The target is a carrier domain-containing protein from Pseudomonadaceae: MFNQVKALTESAVRQQDLLLGTPIDLSRGEDSRLYGVDGSIDSLTLVSIIVDVEEKLRSQLGVEVRLADTTDLPETATPFATLGTLIAYIMDRLSAAQASVQAV

The starting binder is a nanobody: QVQLQESGGGLVQAGGSLRLSCAASGYSISNFIMAWYRQAPGKEREFVAAISPGGGTQYADSVKGRFTISRDNAKNTVYLQMNSLKPEDTAVYYCAAFYVTRPSIYSYWGQGTQVTVSS

This is the structural model for those sequences.
Amino acid sequence: MFNQVKALTESAVRQQDLLLGTPIDLSRGEDSRLYGVDGSIDSLTLVSIIVDVEEKLRSQLGVEVRLADTTDLPETATPFATLGTLIAYIMDRLSAAQASVQAV
Amino acid sequence: QVQLQESGGGLVQAGGSLRLSCAASGYSISNFIMAWYRQAPGKEREFVAAISPGGGTQYADSVKGRFTISRDNAKNTVYLQMNSLKPEDTAVYYCAAFYVTRPSIYSYWGQGTQVTVSS
Repeated sequence: MFNQVKALTESAVRQQDLLLGTPIDLSRGEDSRLYGVDGSIDSLTLVSIIVDVEEKLRSQLGVEVRLADTTDLPETATPFATLGTLIAYIMDRLSAAQASVQAV
Repeated sequence: QVQLQESGGGLVQAGGSLRLSCAASGYSISNFIMAWYRQAPGKEREFVAAISPGGGTQYADSVKGRFTISRDNAKNTVYLQMNSLKPEDTAVYYCAAFYVTRPSIYSYWGQGTQVTVSS
């Protein structure tokens, strides 16, 4: 599951390279900064990535999750700050969704 | 709580034009990213166009030069002008609104409007 989510997320980030004309810098792996004070992407690019990941999770893994709704997170959370925090956020949402539909 | 309603869809011949509208209510969209997405049967929903609060735009490569997104904050409405339509543009078109704070995203979606382009 983790490797699939990482691949999906990186694919969504790479899709934005086509729109931006300059590749998003992932050279620091999961420490690569995305959205925030020192981040490399703006809010438009962020929402585009999130919506694309939601669609890939639905179409490729059959799981519907709402990632572009963080109302349940504390104000101190930074789920979009780095590639690693984004992947961790997605994994948490997937775990919650699959726990609610898990067959015994 | 933003409510979005799309209109302007329909049947059009290839090469034709349509203008989609997305009327927002509940909140002013002036600080929202507004976007259009589309979904054809059996395919993933895909990005079409977006416009930032400051007026910056982005387009999917498949629609660049043919589609134009615009916003009218006074009317709380976003438009998608679609020219030179192709059968491949046939889809349900969805309006979306995103409010992004530093740690958070809020998203709102319309119900969609059907666009059908005949050959």

The site centres on the target helix carrying S43, L44, V47 and V51, flanked by loops around Y35 and from R66 to F80. The nanobody covers the helix with framework and CDR residues, while CDR3 also reaches the loops. Numbering is sequential along each chain, with no antibody scheme applied.

All structures are computed, and binding is judged by a prediction model's score for the interface, without lab measurement. Each step makes substitutions in the working design, the best nanobody so far.

Problem: In CDR3, F98 rests on target V47 and V51, T101 grazes target Y35, and P103 skims the loop around target P79. What do F98V, T101Y and P103N do?

Solution: The variant is far inferior by the score, with no reliable binding pose. Shrinking F98 may uncover the hydrophobic helix face, though any of the three could be responsible.

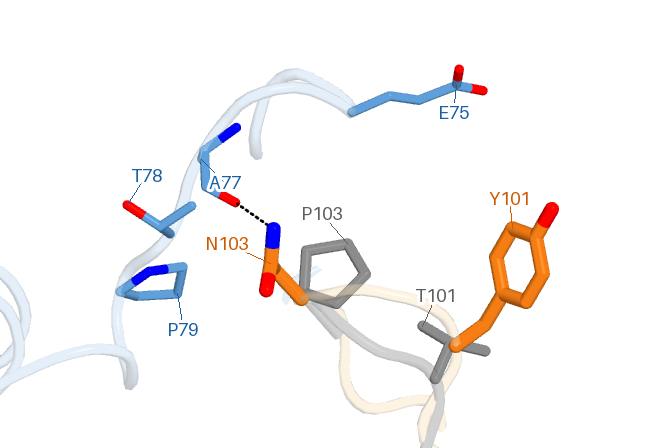
P103N and T101Y with target E75, A77, T78 and P79, showing old side chains in gray, new ones in orange and target residues in blue. Each close-up shows one of several predicted models, with close polar atoms joined by dashes; only those that persist from model to model count as bonds in the text.

Problem: V100 in CDR3 sits against target Y35 and S43. How does V100L fare?

Solution: It scores as inferior. Leucine also reaches target V47, but binder S107 loses a backbone hydrogen bond to target R66, suggesting that the extra bulk shifts CDR3.

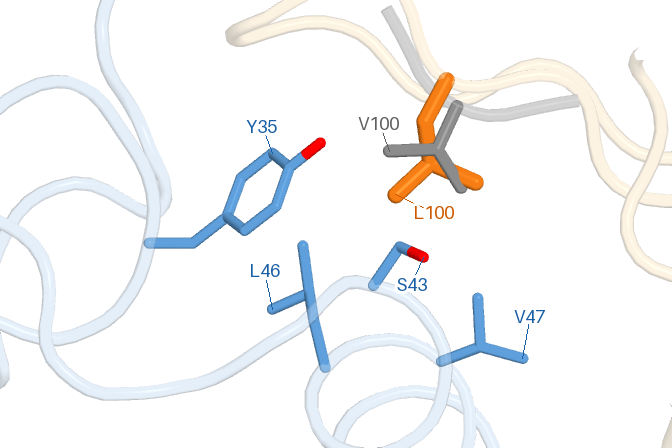
V100L with target Y35, S43, L46 and V47.

Problem: F98 covers target V47 and V51, while CDR3's I105 nestles against target L46, A68 and F80 and bonds to T70 through its backbone. What about F98W with I105K?

Solution: The pair is far inferior, and the nanobody cannot be placed with confidence. A charge in a greasy pocket, an oversized ring, or both could explain it.

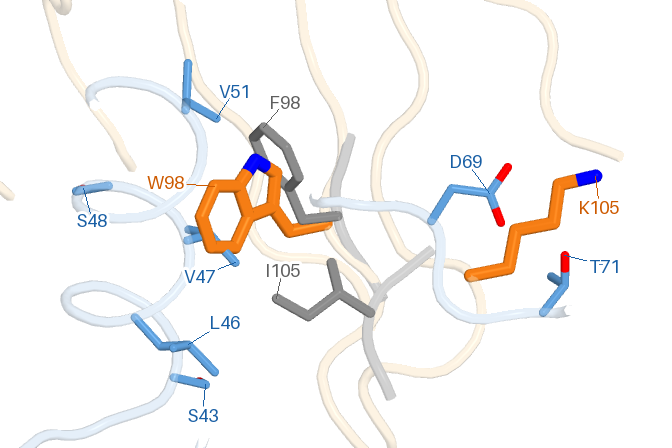
I105K and F98W laid onto the earlier pose, with target L46, V47 and V51.

Problem: A50 in CDR2 touches target L44, and V100 meets target Y35 and S43. What follows from A50G and V100A?

Solution: The result is inferior by the score. Both smaller residues nearly lose their partners, and binder S107 loosens its hold on target R66 and A68. New hydrogen bonds elsewhere apparently fail to compensate.

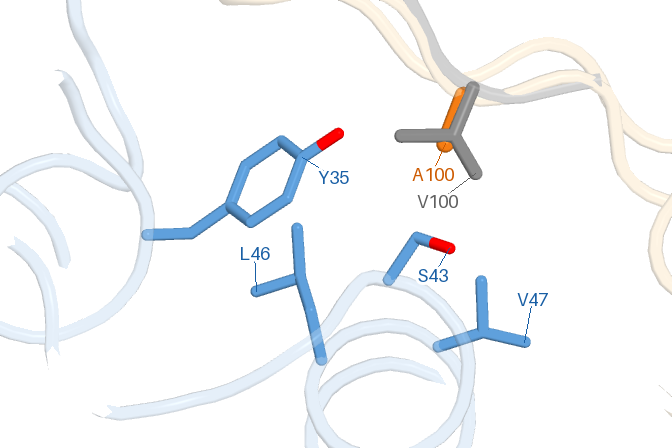
V100A with target Y35 and S43.

Problem: I33 in CDR1 lies on target S43 and L44, and V100 shares that serine. How do I33V and V100A compare?

Solution: They prove far inferior. V33 keeps both partners, but A100 loses target S43, and binder Q58 leaves target L44. Trimming both side chains probably leaves the helix poorly covered.

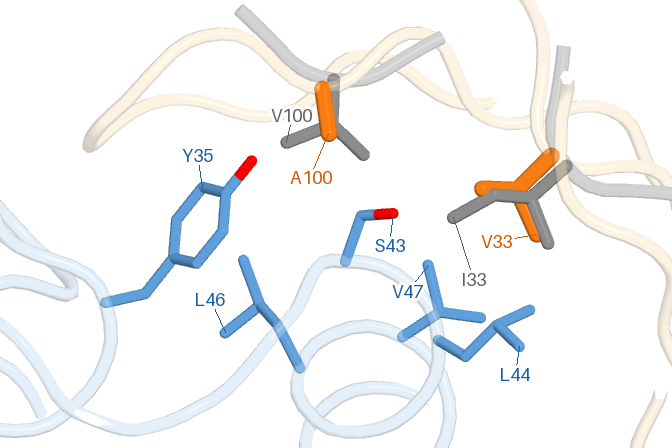
I33V and V100A with target Y35, S43 and L44.

Problem: CDR2's Q58 leans on target L44, while G54 in CDR2 and Y99 in CDR3 make no lasting contact. What comes of G54R, Q58E and Y99R?

Solution: The score rates this inferior. Neither arginine finds a steady partner, and E58 stays on target L44. The contacts give no clear cause, though nearby target D42 may disfavor an acid.

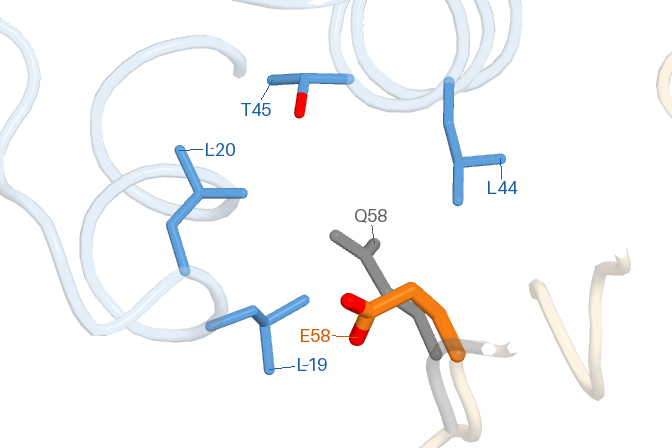
Q58E with target L19, L20, L44 and T45.

Problem: P103 only brushes target E75, A77, P79 and F80. What does P103V do alone?

Solution: It is superior by the score and becomes the working design. Valine also touches the loop lightly, but binder T101 gains a backbone hydrogen bond to target Y35. Removing proline's ring may let CDR3 settle better.

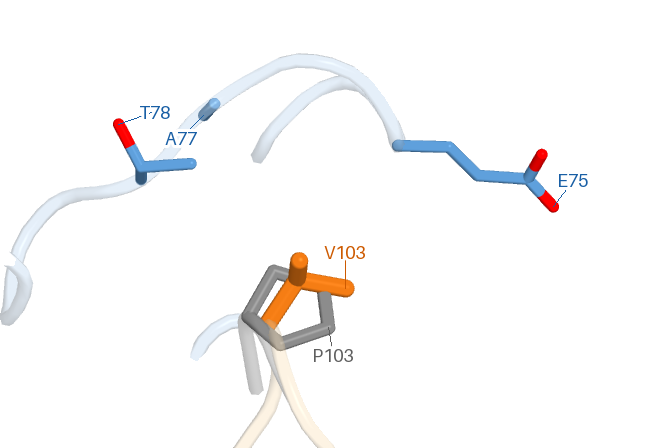
P103V with target E75, A77 and T78.

Problem: V100 contacts target Y35 and S43, and S104 in CDR3 grazes target T70. What happens with V100G and S104G?

Solution: This variant is far inferior. Both glycines make only faint contact, and lost packing or a floppier loop probably outweighs a new salt bridge from binder R45 to target E54.

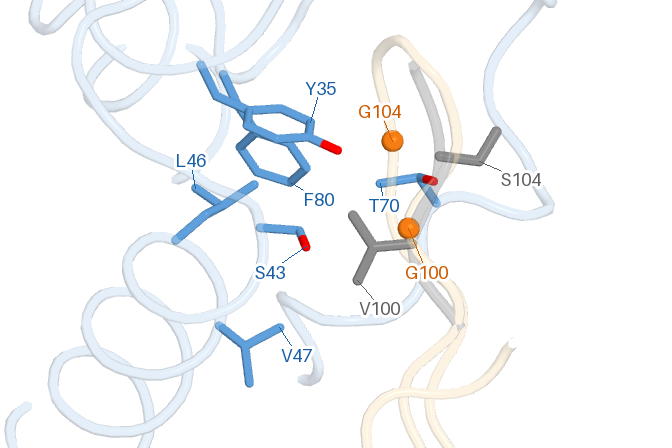
V100G and S104G with target Y35, S43, T70 and F80.

Problem: Q58 now rests on target L19 and L44, and V103 skims the loop around target A77. Where do Q58E and V103P lead?

Solution: They give an inferior design. E58 meets target L20 and L44, and proline presses on target A77 and P79, but backbone hydrogen bonds to target Y35 and T70 disappear. Those bonds may matter more than close packing at 103.

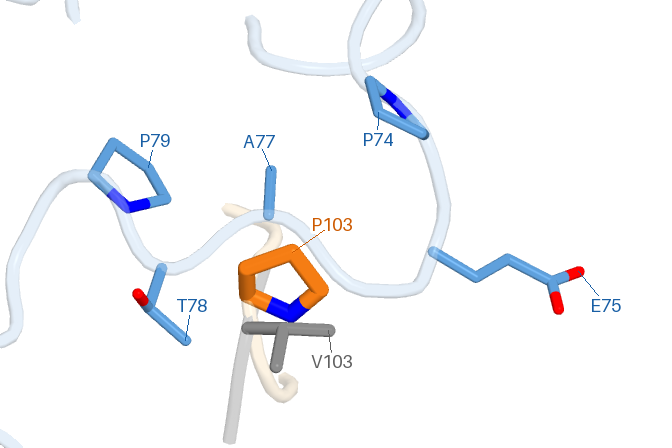
V103P with target A77, T78 and P79.

Problem: In CDR3, R102 lightly touches target Y35 and V37, and V103 brushes target A77 and its neighbors. What about R102P with V103P?

Solution: By the score, it is inferior. P102 sits on target Y35 and P103 on target E75 and A77, yet binder T101 loses its bond to Y35, consistent with proline constraining the backbone.

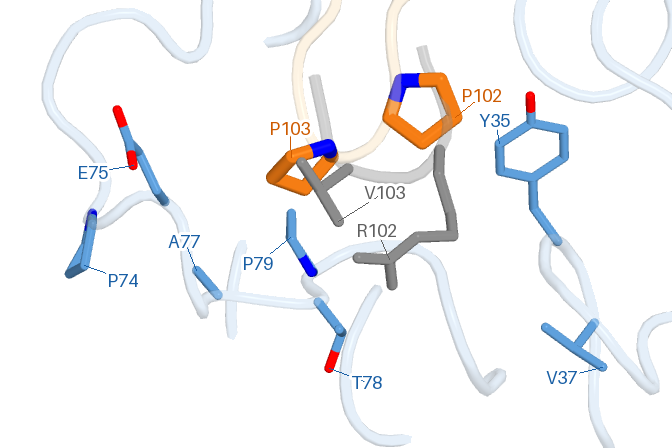
R102P and V103P with target Y35, V37, E75 and A77.

Problem: Q58 lies against target L19 and L44, while R102 hardly reaches target Y35 and V37. How do Q58R and R102D fare?

Solution: The pair is superior, and both join the working design. R58 keeps target L44, forms a salt bridge with D42 and hydrogen-bonds to T45, whereas binder D102 only grazes target Y35. The charge pairing is the likelier cause, but neither substitution is tested alone.

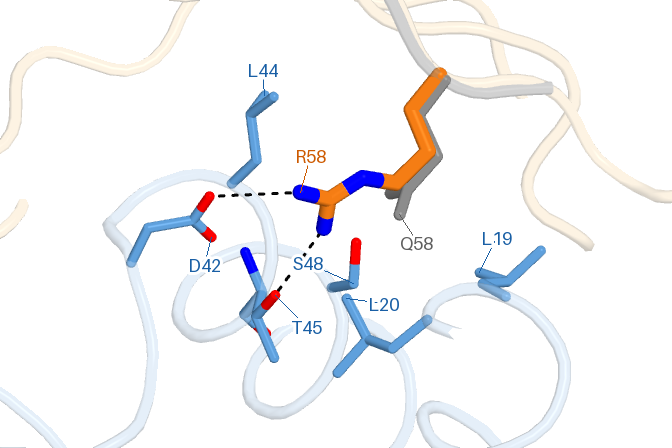
Q58R with target D42, L44 and T45.

Problem: Along CDR3, V100 meets target Y35 and S43, Y106 rests on target T71, and S107 bonds to target R66 and A68 through side chain and backbone. What do V100L, Y106Q and S107G do?

Solution: Together they score as superior and are carried forward. L100 adds target V47, Q106 makes only light contact, and G107 keeps both backbone bonds. Leucine alone was inferior and cost one of those bonds, so a more pliable loop may now accommodate it, though the earlier substitutions could also matter.

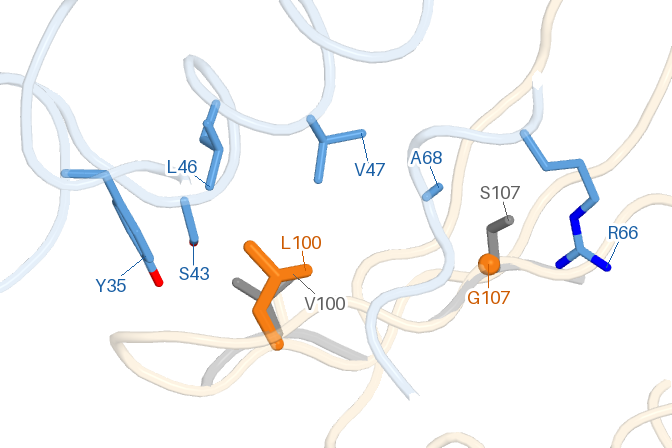
V100L and S107G with target Y35, V47, R66 and A68.

Problem: I33 covers target S43 and L44, and T101's backbone bonds to target Y35. What follows from I33L and T101M?

Solution: The outcome is far inferior. L33 keeps the same partners, but M101 loses the bond and binder D102 slips off target G36. Either a displaced CDR3 or altered branching at 33 could be the cause.

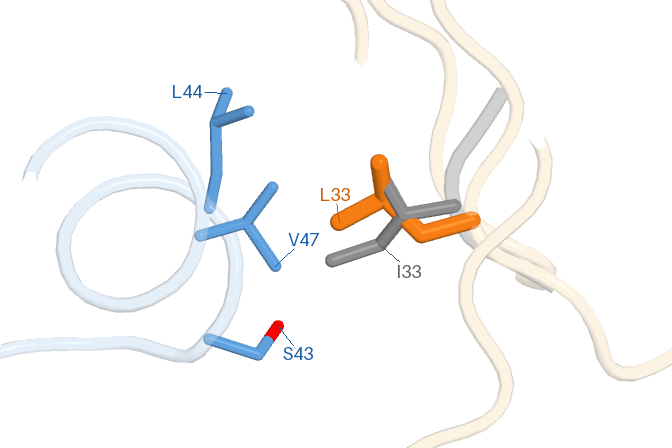
I33L with target S43, L44 and V47.

Problem: L100 spans target Y35, S43 and V47, while V103 and Q106 skim the long target loop. How do L100A, V103F and Q106Y compare?

Solution: They are inferior by the score. F103 settles on target T78 and Y106 on target T71, but A100 scarcely reaches its partners, and binder R45 loses a salt bridge to target E55. Packing at the rim seems a poor trade for packing at the centre.

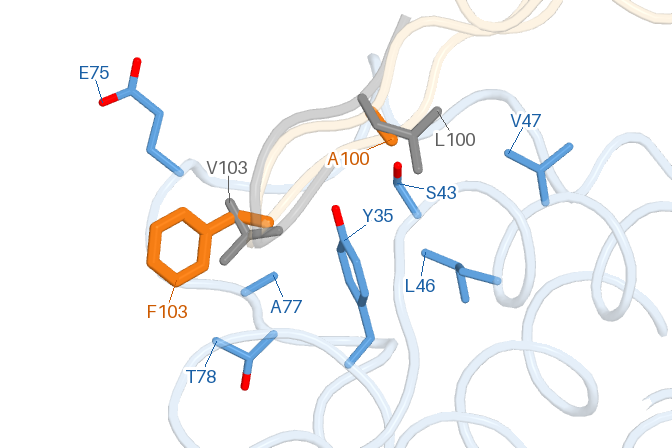
V103F and L100A with target Y35, S43, V47 and T78.

Problem: I33 touches target S43 and L44, R58 engages target D42, L44 and T45, and L100 meets target Y35, S43 and V47. What comes of I33Q, R58M and L100M?

Solution: The score puts this far inferior. Q33 hydrogen-bonds to target S43 and L44, and M100 keeps leucine's partners. M58 lies on target L19 and L44 without arginine's polar bonds. That loss, or burying a polar group at 33, may explain the drop.

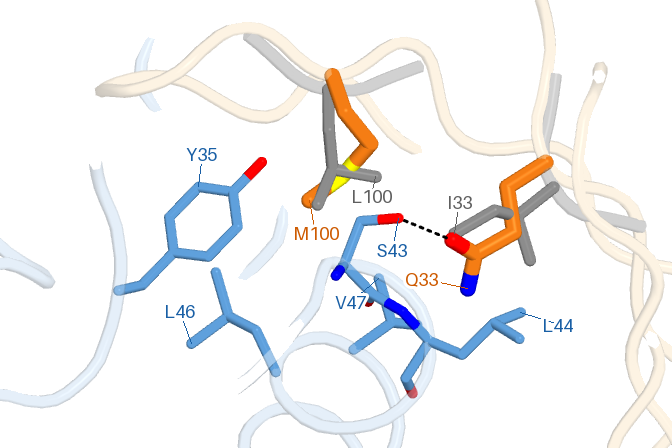
L100M and I33Q with target Y35, S43, L44 and V47.

Problem: I33 sits on target S43 and L44, D102 rests on target G36, and S104 brushes target T70 and F80. What about I33L, D102S and S104I?

Solution: This combination is far inferior. L33 holds only target L44, S102 eases off target G36, and I104 finds little to touch. Position 33 may be sensitive to shape, although no step isolates it.

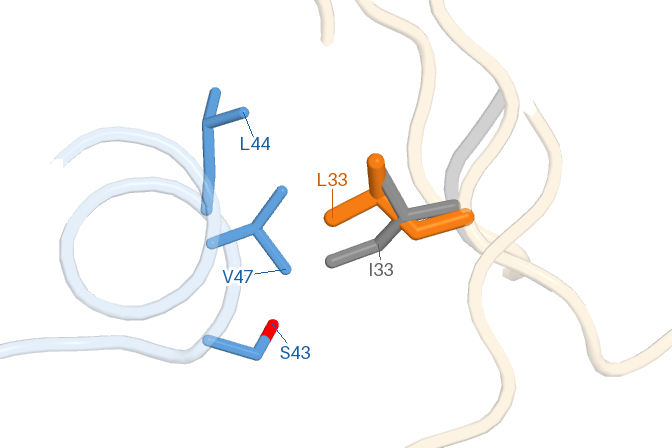
I33L with target S43, L44 and V47.

Problem: R58 pairs with target D42, F98 covers target V47, V51 and A68, and V103 skims the loop around target T78. What happens with R58G, F98D and V103L?

Solution: The variant is far inferior and yields no dependable pose. Plausibly, removing the salt bridge while placing a carboxylate on a hydrophobic patch undermines the interface.

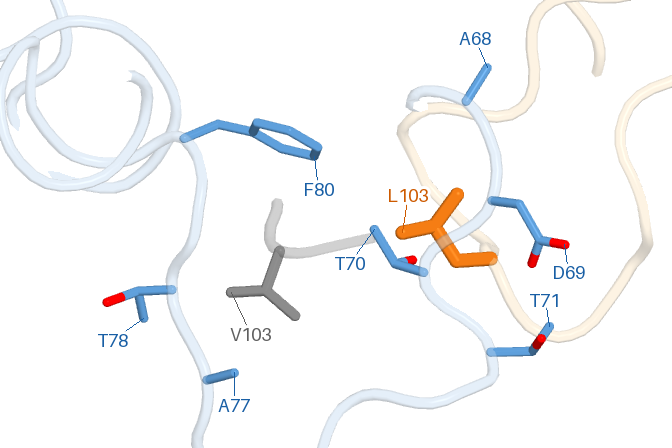
V103L laid onto the earlier pose, with target T70, A77, T78 and F80.

The best design, far superior to the start by the score and with a confidently predicted interface, carries Q58R, V100L, R102D, P103V, Y106Q and S107G: QVQLQESGGGLVQAGGSLRLSCAASGYSISNFIMAWYRQAPGKEREFVAAISPGGGTRYADSVKGRFTISRDNAKNTVYLQMNSLKPEDTAVYYCAAFYLTDVSIQGYWGQGTQVTVSS

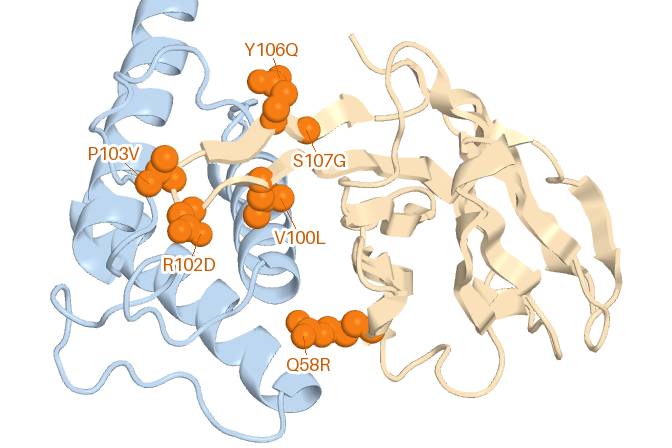
The final complex, with the target pale blue, the binder pale orange and side chains that differ from the start as orange spheres.

The predictions favor a close hydrophobic cover for the target helix: isoleucine at binder position 33, phenylalanine at 98 and a medium aliphatic residue at 100, with leucine favored only in the design that also gained Q106 and G107. Framework Y37 and W109, never varied, add packing on target V51. At the edge, the favored design has arginine at 58 facing target D42 and T45, introduced together with aspartate at 102.

In CDR3, the predictions favor a backbone able to hydrogen-bond from 101 to target Y35, from 105 to target T70, and from 107 to target R66 and A68, with hydrophobic I105 against target F80 and valine over proline at 103. They disfavor variants with alanine or glycine at 100, an acid at 58, a charge at 98 or 105, or a replacement for I33, although all of these were tried alongside other substitutions.